Editing a nanobody against a DUF4911 protein

The target is a bacterial DUF4911 domain-containing protein.

Target sequence: METIKKFIRVDRREIAFLKFVLEACEGIATMRTIDGPSGTILFSISPGCEHEADRVLRDLEREIMMESVVPGKEYIRRSHEY

Starting nanobody, numbered sequentially along the chain: EVQLVESGGRLVRTGGSLRLSCAASGLTGRLIFQSWFRQAPGKEREVVADIFADDGDTWHADFVKGRFTISRDNAKNTVYLQMNSLKPEDTAVYYCARFELSGDLYREHWGQGTQVTVSS

This is the structural model for those sequences.
Amino acid sequence: METIKKFIRVDRREIAFLKFVLEACEGIATMRTIDGPSGTILFSISPGCEHEADRVLRDLEREIMMESVVPGKEYIRRSHEY
Amino acid sequence: EVQLVESGGRLVRTGGSLRLSCAASGLTGRLIFQSWFRQAPGKEREVVADIFADDGDTWHADFVKGRFTISRDNAKNTVYLQMNSLKPEDTAVYYCARFELSGDLYREHWGQGTQVTVSS
Repeated sequence: METIKKFIRVDRREIAFLKFVLEACEGIATMRTIDGPSGTILFSISPGCEHEADRVLRDLEREIMMESVVPGKEYIRRSHEY
Repeated sequence: EVQLVESGGRLVRTGGSLRLSCAASGLTGRLIFQSWFRQAPGKEREVVADIFADDGDTWHADFVKGRFTISRDNAKNTVYLQMNSLKPEDTAVYYCARFELSGDLYREHWGQGTQVTVSS
């Protein structure tokens, strides 16, 4: 059994918009907020949808500030809680 | 391709001990992190313990603190859960999870689980 994950940081004010967009992308990826104050987001990507998820994220980068992050241990532990 | 096999679960009496094992094969990424989680019938799953591959840093949930210990044998690619002072509340299917990095994507895998049953 498998899941695929990617960690992103965004301006925390953009989290609601991001949730709205990903609701429209059902079946490709979901998101969870790992740390609200820092704007750290976990994307869980459906196996086989990596290209589609990358395209969605690239499109979002034109609208909002976001960056891929290398998670610290605390972020990895929080991702596992879900 | 990645396969995780949990083993060691069985019926034991309250106060007894077990050691669970989780062997991994078909690995393709760099190991970051392993954990044990459990799920009893009708309950949500809960994380029991974890360990980081790089420095062996561990964490244990409060409900198992002092009773369970996660450990790892790097040479055998195997993670263990030593379970002492078992209680009926510890009855569950126990799963190991493995968190690997490939590129900028993290892949989490887990097995079919091993049943632990603690009788009064």

All structures and binding outcomes here are computer predictions, not measurements.

The first round changes the binder from F to E at position 52, in CDR2. Against the starting design, our first baseline, binding is predicted to be about unchanged. The phenylalanine lies against target helix residues K73, I76 and R77. Glutamate reaches only K73 but forms a salt bridge with it, which may offset the lost packing. The baseline keeps F52.

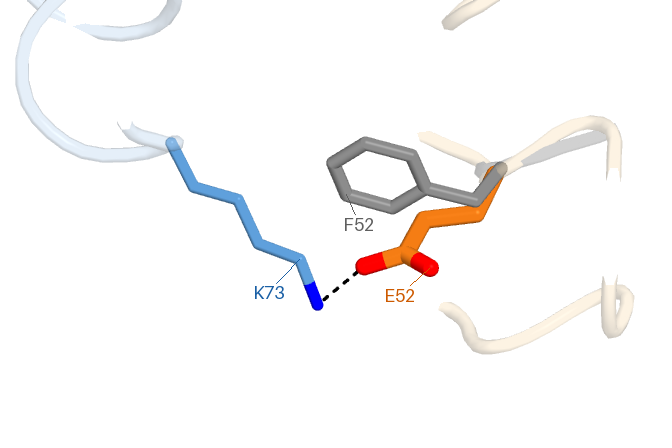
F to E at position 52 beside target K73, with the old binder laid onto the new pose, the old side chain gray, the new one orange and the target blue. Here and below, any dashes link polar atoms that lie close in one sampled model; the text follows the consensus of the predictions, so the two can differ.

Round 2 pairs F to L at position 99 with S to R at position 102, both in CDR3. This variant is predicted to bind more strongly. F99 rests against target K5 and I76, whereas the smaller leucine only grazes I76 and H80. Position 102 has no lasting contact before or after. The contacts do not explain the gain, and this round cannot divide the credit. Both edits enter the baseline.

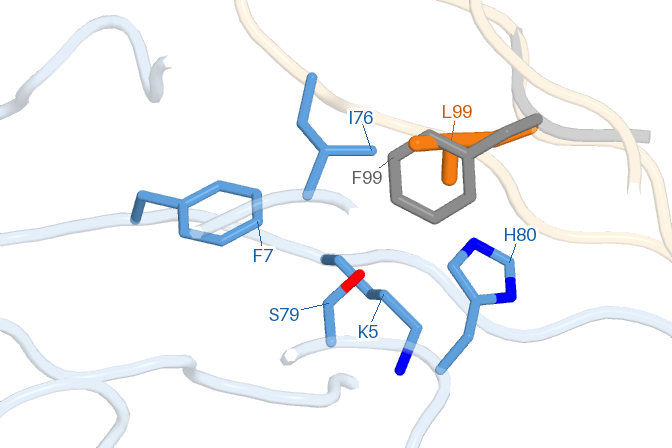
F to L at position 99, with target K5, F7, I76, S79 and H80.

In round 3, with Y to V at position 106 in CDR3, the modelled grip on the target loosens. Valine preserves the backbone hydrogen bond to target K5 and the packing against K5 and F7, but loses P71. The long aromatic side chain seems useful for spanning from the target's strand to this loop proline. Y106 stays.

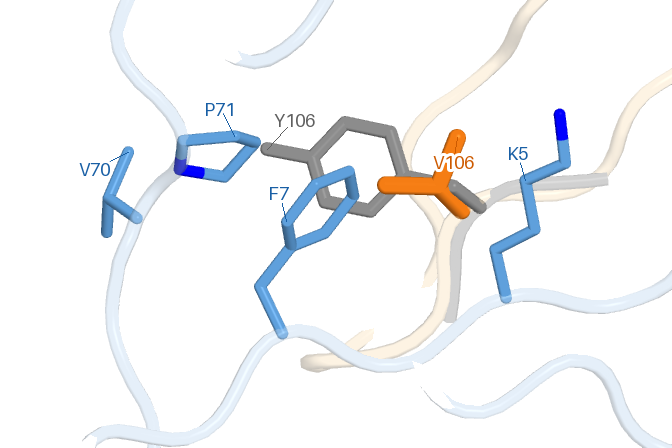
Y to V at position 106, with target K5, F7, V70 and P71.

Round 4, W to Y at position 59 in CDR2, does not appreciably alter predicted binding. Either ring only brushes target R77, so there is probably little to gain or lose by exchanging them. The baseline retains W59.

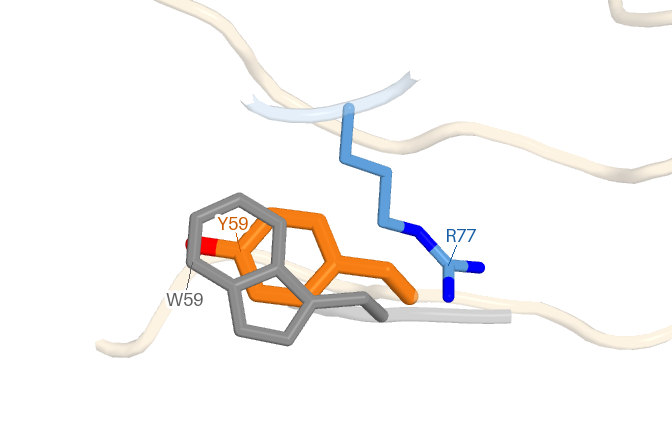
W to Y at position 59, with target R77.

Round 5 makes D to Y at position 50, in CDR2, and what it produces is weaker predicted binding. Aspartate both touches target R77 and forms a salt bridge with it. Tyrosine still touches the arginine but has no charge to pair with it, suggesting that bulk is a poor substitute for an acid here. D50 remains.

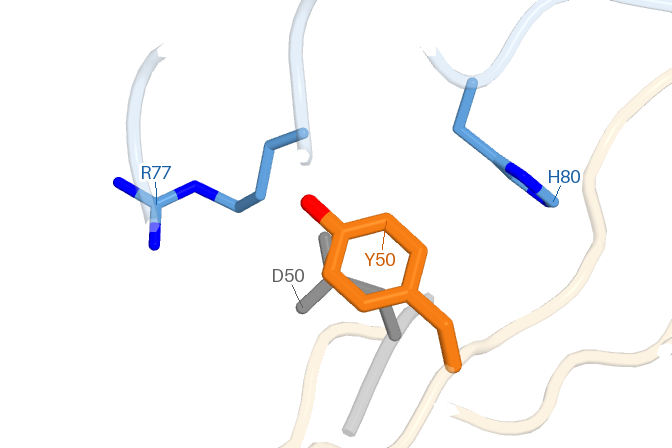
D to Y at position 50, with target R77 and H80.

In round 6, F to N at position 33 in CDR1 is expected to favor binding. The phenylalanine contacts target I76, R77 and H80, while asparagine lies against I76 alone. Elsewhere, binder L99 settles against I76, and a salt bridge to target K73 passes from binder D54 to D57. A smaller, polar residue may let its neighbors fit the helix better. N33 joins the baseline.

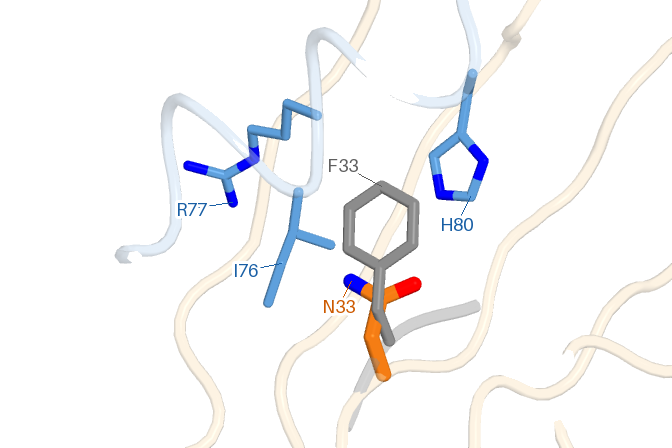
F to N at position 33, with target I76, R77 and H80.

Round 7, L to F at position 99, is predicted to leave a poorer binder than the baseline. The restored ring keeps target I76 and adds F7, but binder F52 and D57 both lose their hold on target R77. Extra bulk here may disturb the fit of CDR2. This reversal isolates position 99 and supports leucine, at least alongside N33, so L99 stays.

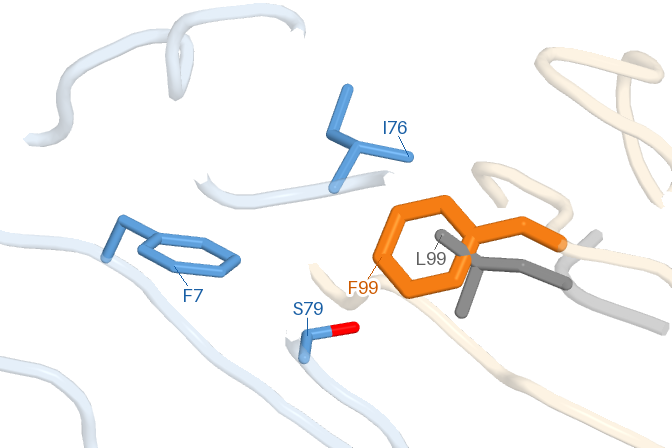
L to F at position 99, with target F7, I76 and S79.

Round 8 brings R to S at position 107, in CDR3, and the variant is expected to bind less strongly. Arginine forms salt bridges with target E2 and E50 and leans on I4. Serine touches and hydrogen-bonds to E2 only, which apparently does not make up for what is removed. The edit is not carried forward.

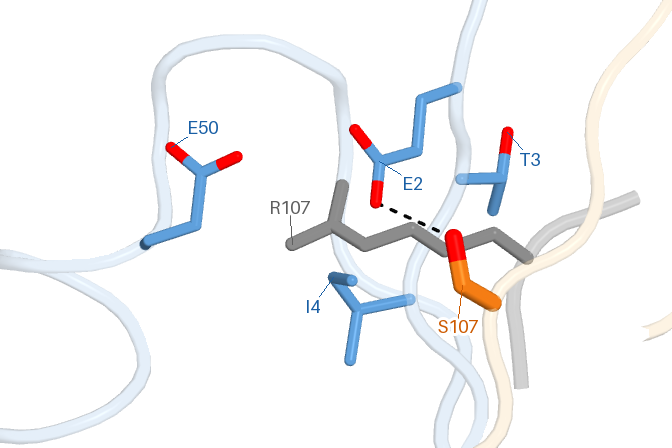
R to S at position 107, with target E2, T3, I4 and E50.

With D to T at position 55 in CDR2, the computed grip loosens in round 9. The aspartate forms a salt bridge with target K73, whereas neutral threonine finds no stable partner. No other contact changes, so the missing charge pair is the likely cause. The baseline keeps D55.

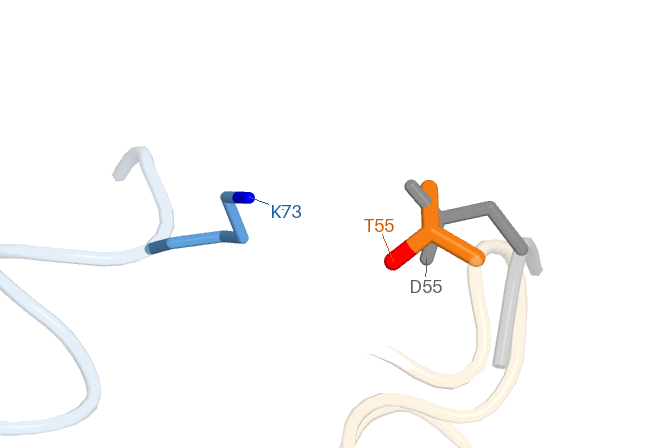
D to T at position 55, with target K73.

In round 10, R to P at position 107 boosts predicted binding. Proline gives up the salt bridges to target E2 and E50 and the contact with I4, and simply rests against E2. New hydrogen bonds link binder D50 to target H80 and binder D104 to target S68. The flanking binder residues, Y106 and E108, pair with the target strand through their backbones, so proline may stiffen this stretch in a useful shape, a compensation serine could not offer. P107 enters the baseline.

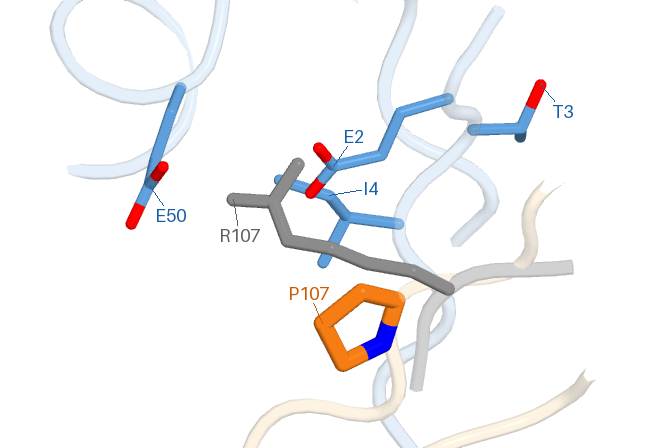
R to P at position 107, with target E2, T3, I4 and E50.

Round 11 combines D to K at position 50 with D to E at position 57, both in CDR2, and produces far weaker predicted binding. Both positions lose their salt bridges to target R77, although K50 still hydrogen-bonds to target H80 and E57 still pairs with target K73. Placing a positive lysine beside the arginine is a plausible cause, but this round alone cannot separate the edits. Neither is kept.

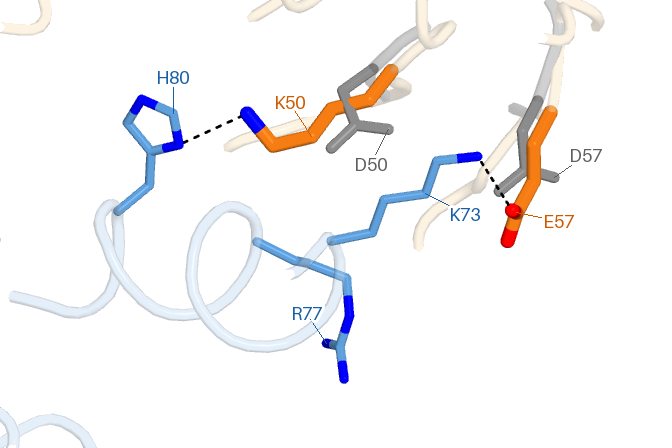
D to K at position 50 and D to E at position 57, with target K73, R77 and H80.

In round 12, F to Y at position 52 is computed to disfavor binding. Tyrosine adds only a hydroxyl, yet it loses target I76 and R77 and retains just K73. Binder N33 also loses its contact with I76 and a hydrogen bond it now makes to target H80. The hydroxyl may keep the ring from seating against the helix. F52 stays.

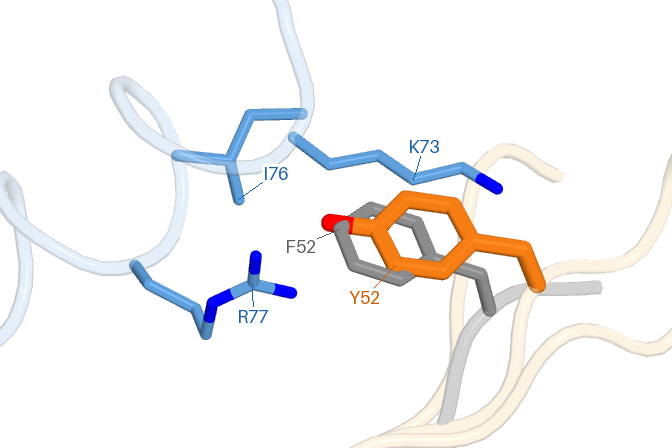
F to Y at position 52, with target K73, I76 and R77.

Round 13, F to D at position 52, is predicted to leave a much poorer binder. Aspartate touches only target K73, and binder N33 and D50 lose their hydrogen bonds to target H80. Unlike the longer glutamate of round 1, it gains no salt bridge in exchange for the ring's packing. That may explain the difference, though the baseline has also changed since then. The edit is dropped.

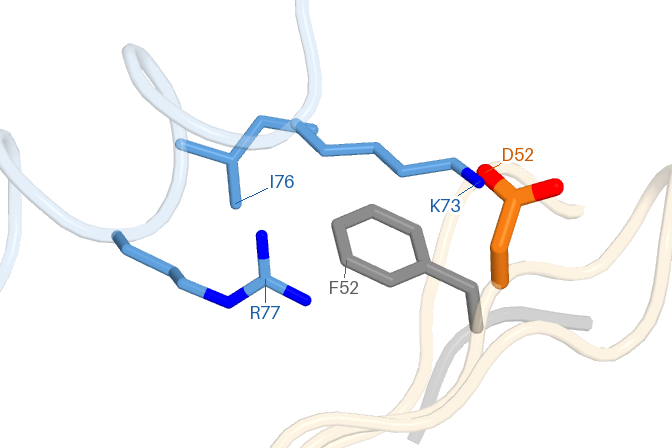
F to D at position 52, with target K73, I76 and R77.

Round 14 joins F to T at position 52 with P to L at position 107, and this variant is predicted to bind far less strongly. Threonine keeps target K73 but not I76 or R77, while leucine contacts target I4 in place of E2. Binder N33 and D50 again lose their hydrogen bonds to target H80. Lost ring packing, lost proline rigidity or both could be responsible. The baseline takes neither edit.

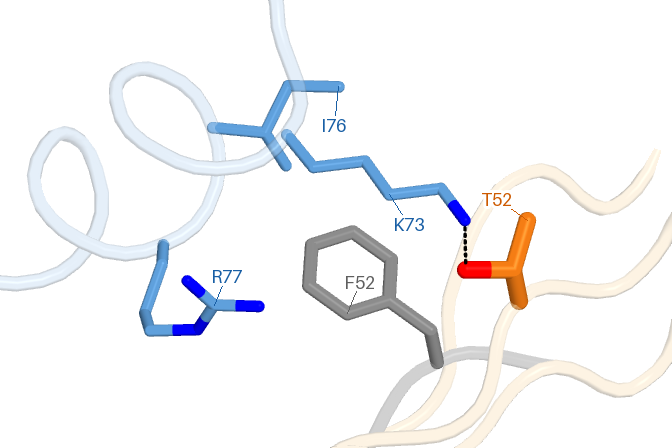
F to T at position 52, with target K73, I76 and R77.

In round 15, with D to E at position 57 alone, the modelled grip neither tightens nor loosens noticeably. Both acids form salt bridges with target K73 and R77, so the extra length seems tolerated. This points to the lysine at binder position 50 as the main problem in round 11. D57 remains in the baseline.

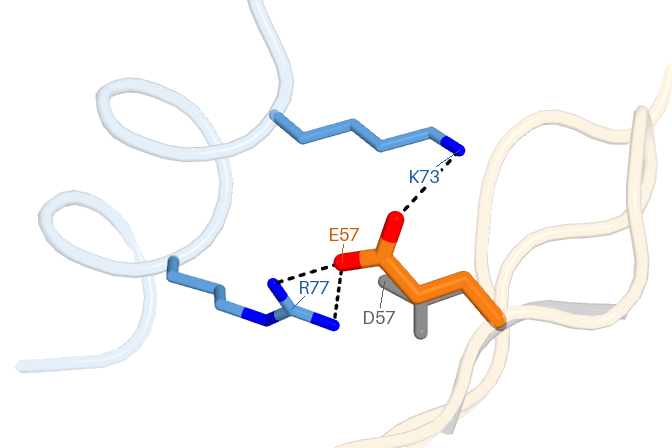
D to E at position 57, with target K73 and R77.

Round 16, H to N at position 109 in CDR3, sharply reduces predicted binding. Histidine lies against target E2. The asparagine variant cannot be placed reliably on the target, so there are no trustworthy new contacts to explain the drop. H109 stays.

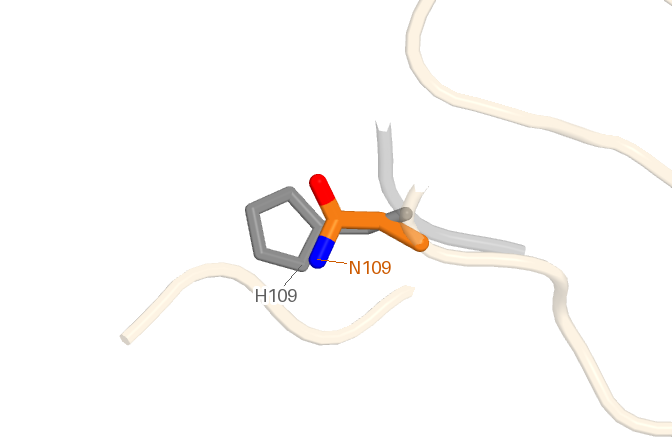
H to N at position 109, with the old binder laid onto the new pose and no target residue near enough to draw.

What round 17 produces, with D to Q at position 104 in CDR3, is much weaker computed binding. Aspartate forms a salt bridge with target K6 and a hydrogen bond with S68, while the longer, neutral glutamine only skims them. Binder N33 and D50 also lose contacts on the target helix, suggesting that this acid helps position the wider interface. D104 is retained.

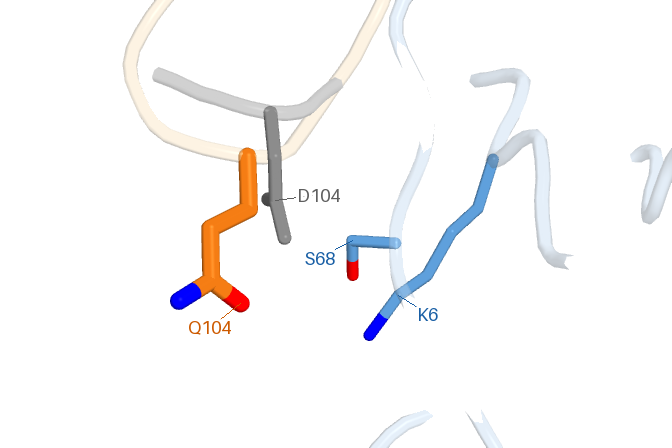
D to Q at position 104, with target K6 and S68.

In round 18, H to V at position 109 is expected to have a roughly neutral influence on binding. Valine rests against target E2 as histidine does, so the ring itself appears dispensable. Valine suits an extended backbone better than asparagine, which might explain their different outcomes. The baseline keeps H109.

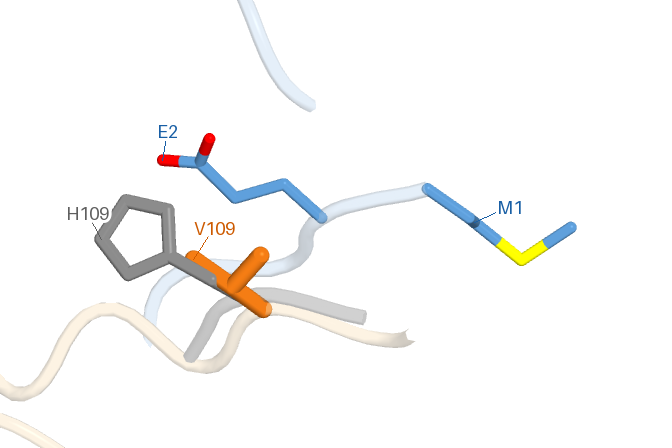
H to V at position 109, with target M1 and E2.

The best design overall is the baseline reached in round 10, which is predicted to bind far better than the start. It carries F to N at position 33, F to L at position 99, S to R at position 102 and R to P at position 107.

Final sequence: EVQLVESGGRLVRTGGSLRLSCAASGLTGRLINQSWFRQAPGKEREVVADIFADDGDTWHADFVKGRFTISRDNAKNTVYLQMNSLKPEDTAVYYCARLELRGDLYPEHWGQGTQVTVSS

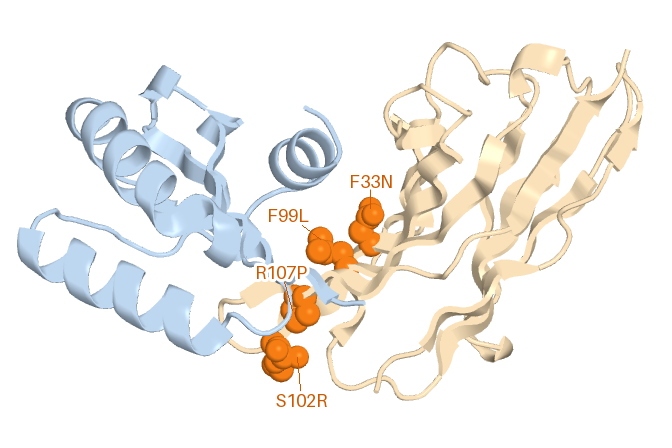
The whole final complex, with the target pale blue, the binder pale orange and the side chains that differ from the start as orange spheres.

The predictions favor a binder that holds both the target's N-terminal strand and its helix from K73 to H80. Along the strand, binder Y106, E108 and W110 make backbone hydrogen bonds to target K5, T3 and M1. Here the preferred side chains are an aspartate at 104 facing target K6 and S68, a tyrosine at 106 reaching target P71, and a proline at 107, which does better than arginine despite having no charge. Position 109 accepts histidine or valine. The choices to avoid are glutamine at 104, valine at 106, serine at 107 and asparagine at 109. Binder R102 is never tested alone and has no demonstrated role.

Against the helix, the predictions favor acids at binder positions 50, 55 and 57 to meet target K73 and R77, with either acid serving at 57. Removing the charge at 50 or 55 is costly, and a lysine at 50 probably more so. Phenylalanine at 52 covers target K73, I76 and R77; glutamate matches it in the starting design, but tyrosine and aspartate fall short later, as does threonine within a paired edit. At binder positions 33 and 99, both beside target I76, the predictions favor the smaller asparagine and leucine, respectively, over a bulky phenylalanine.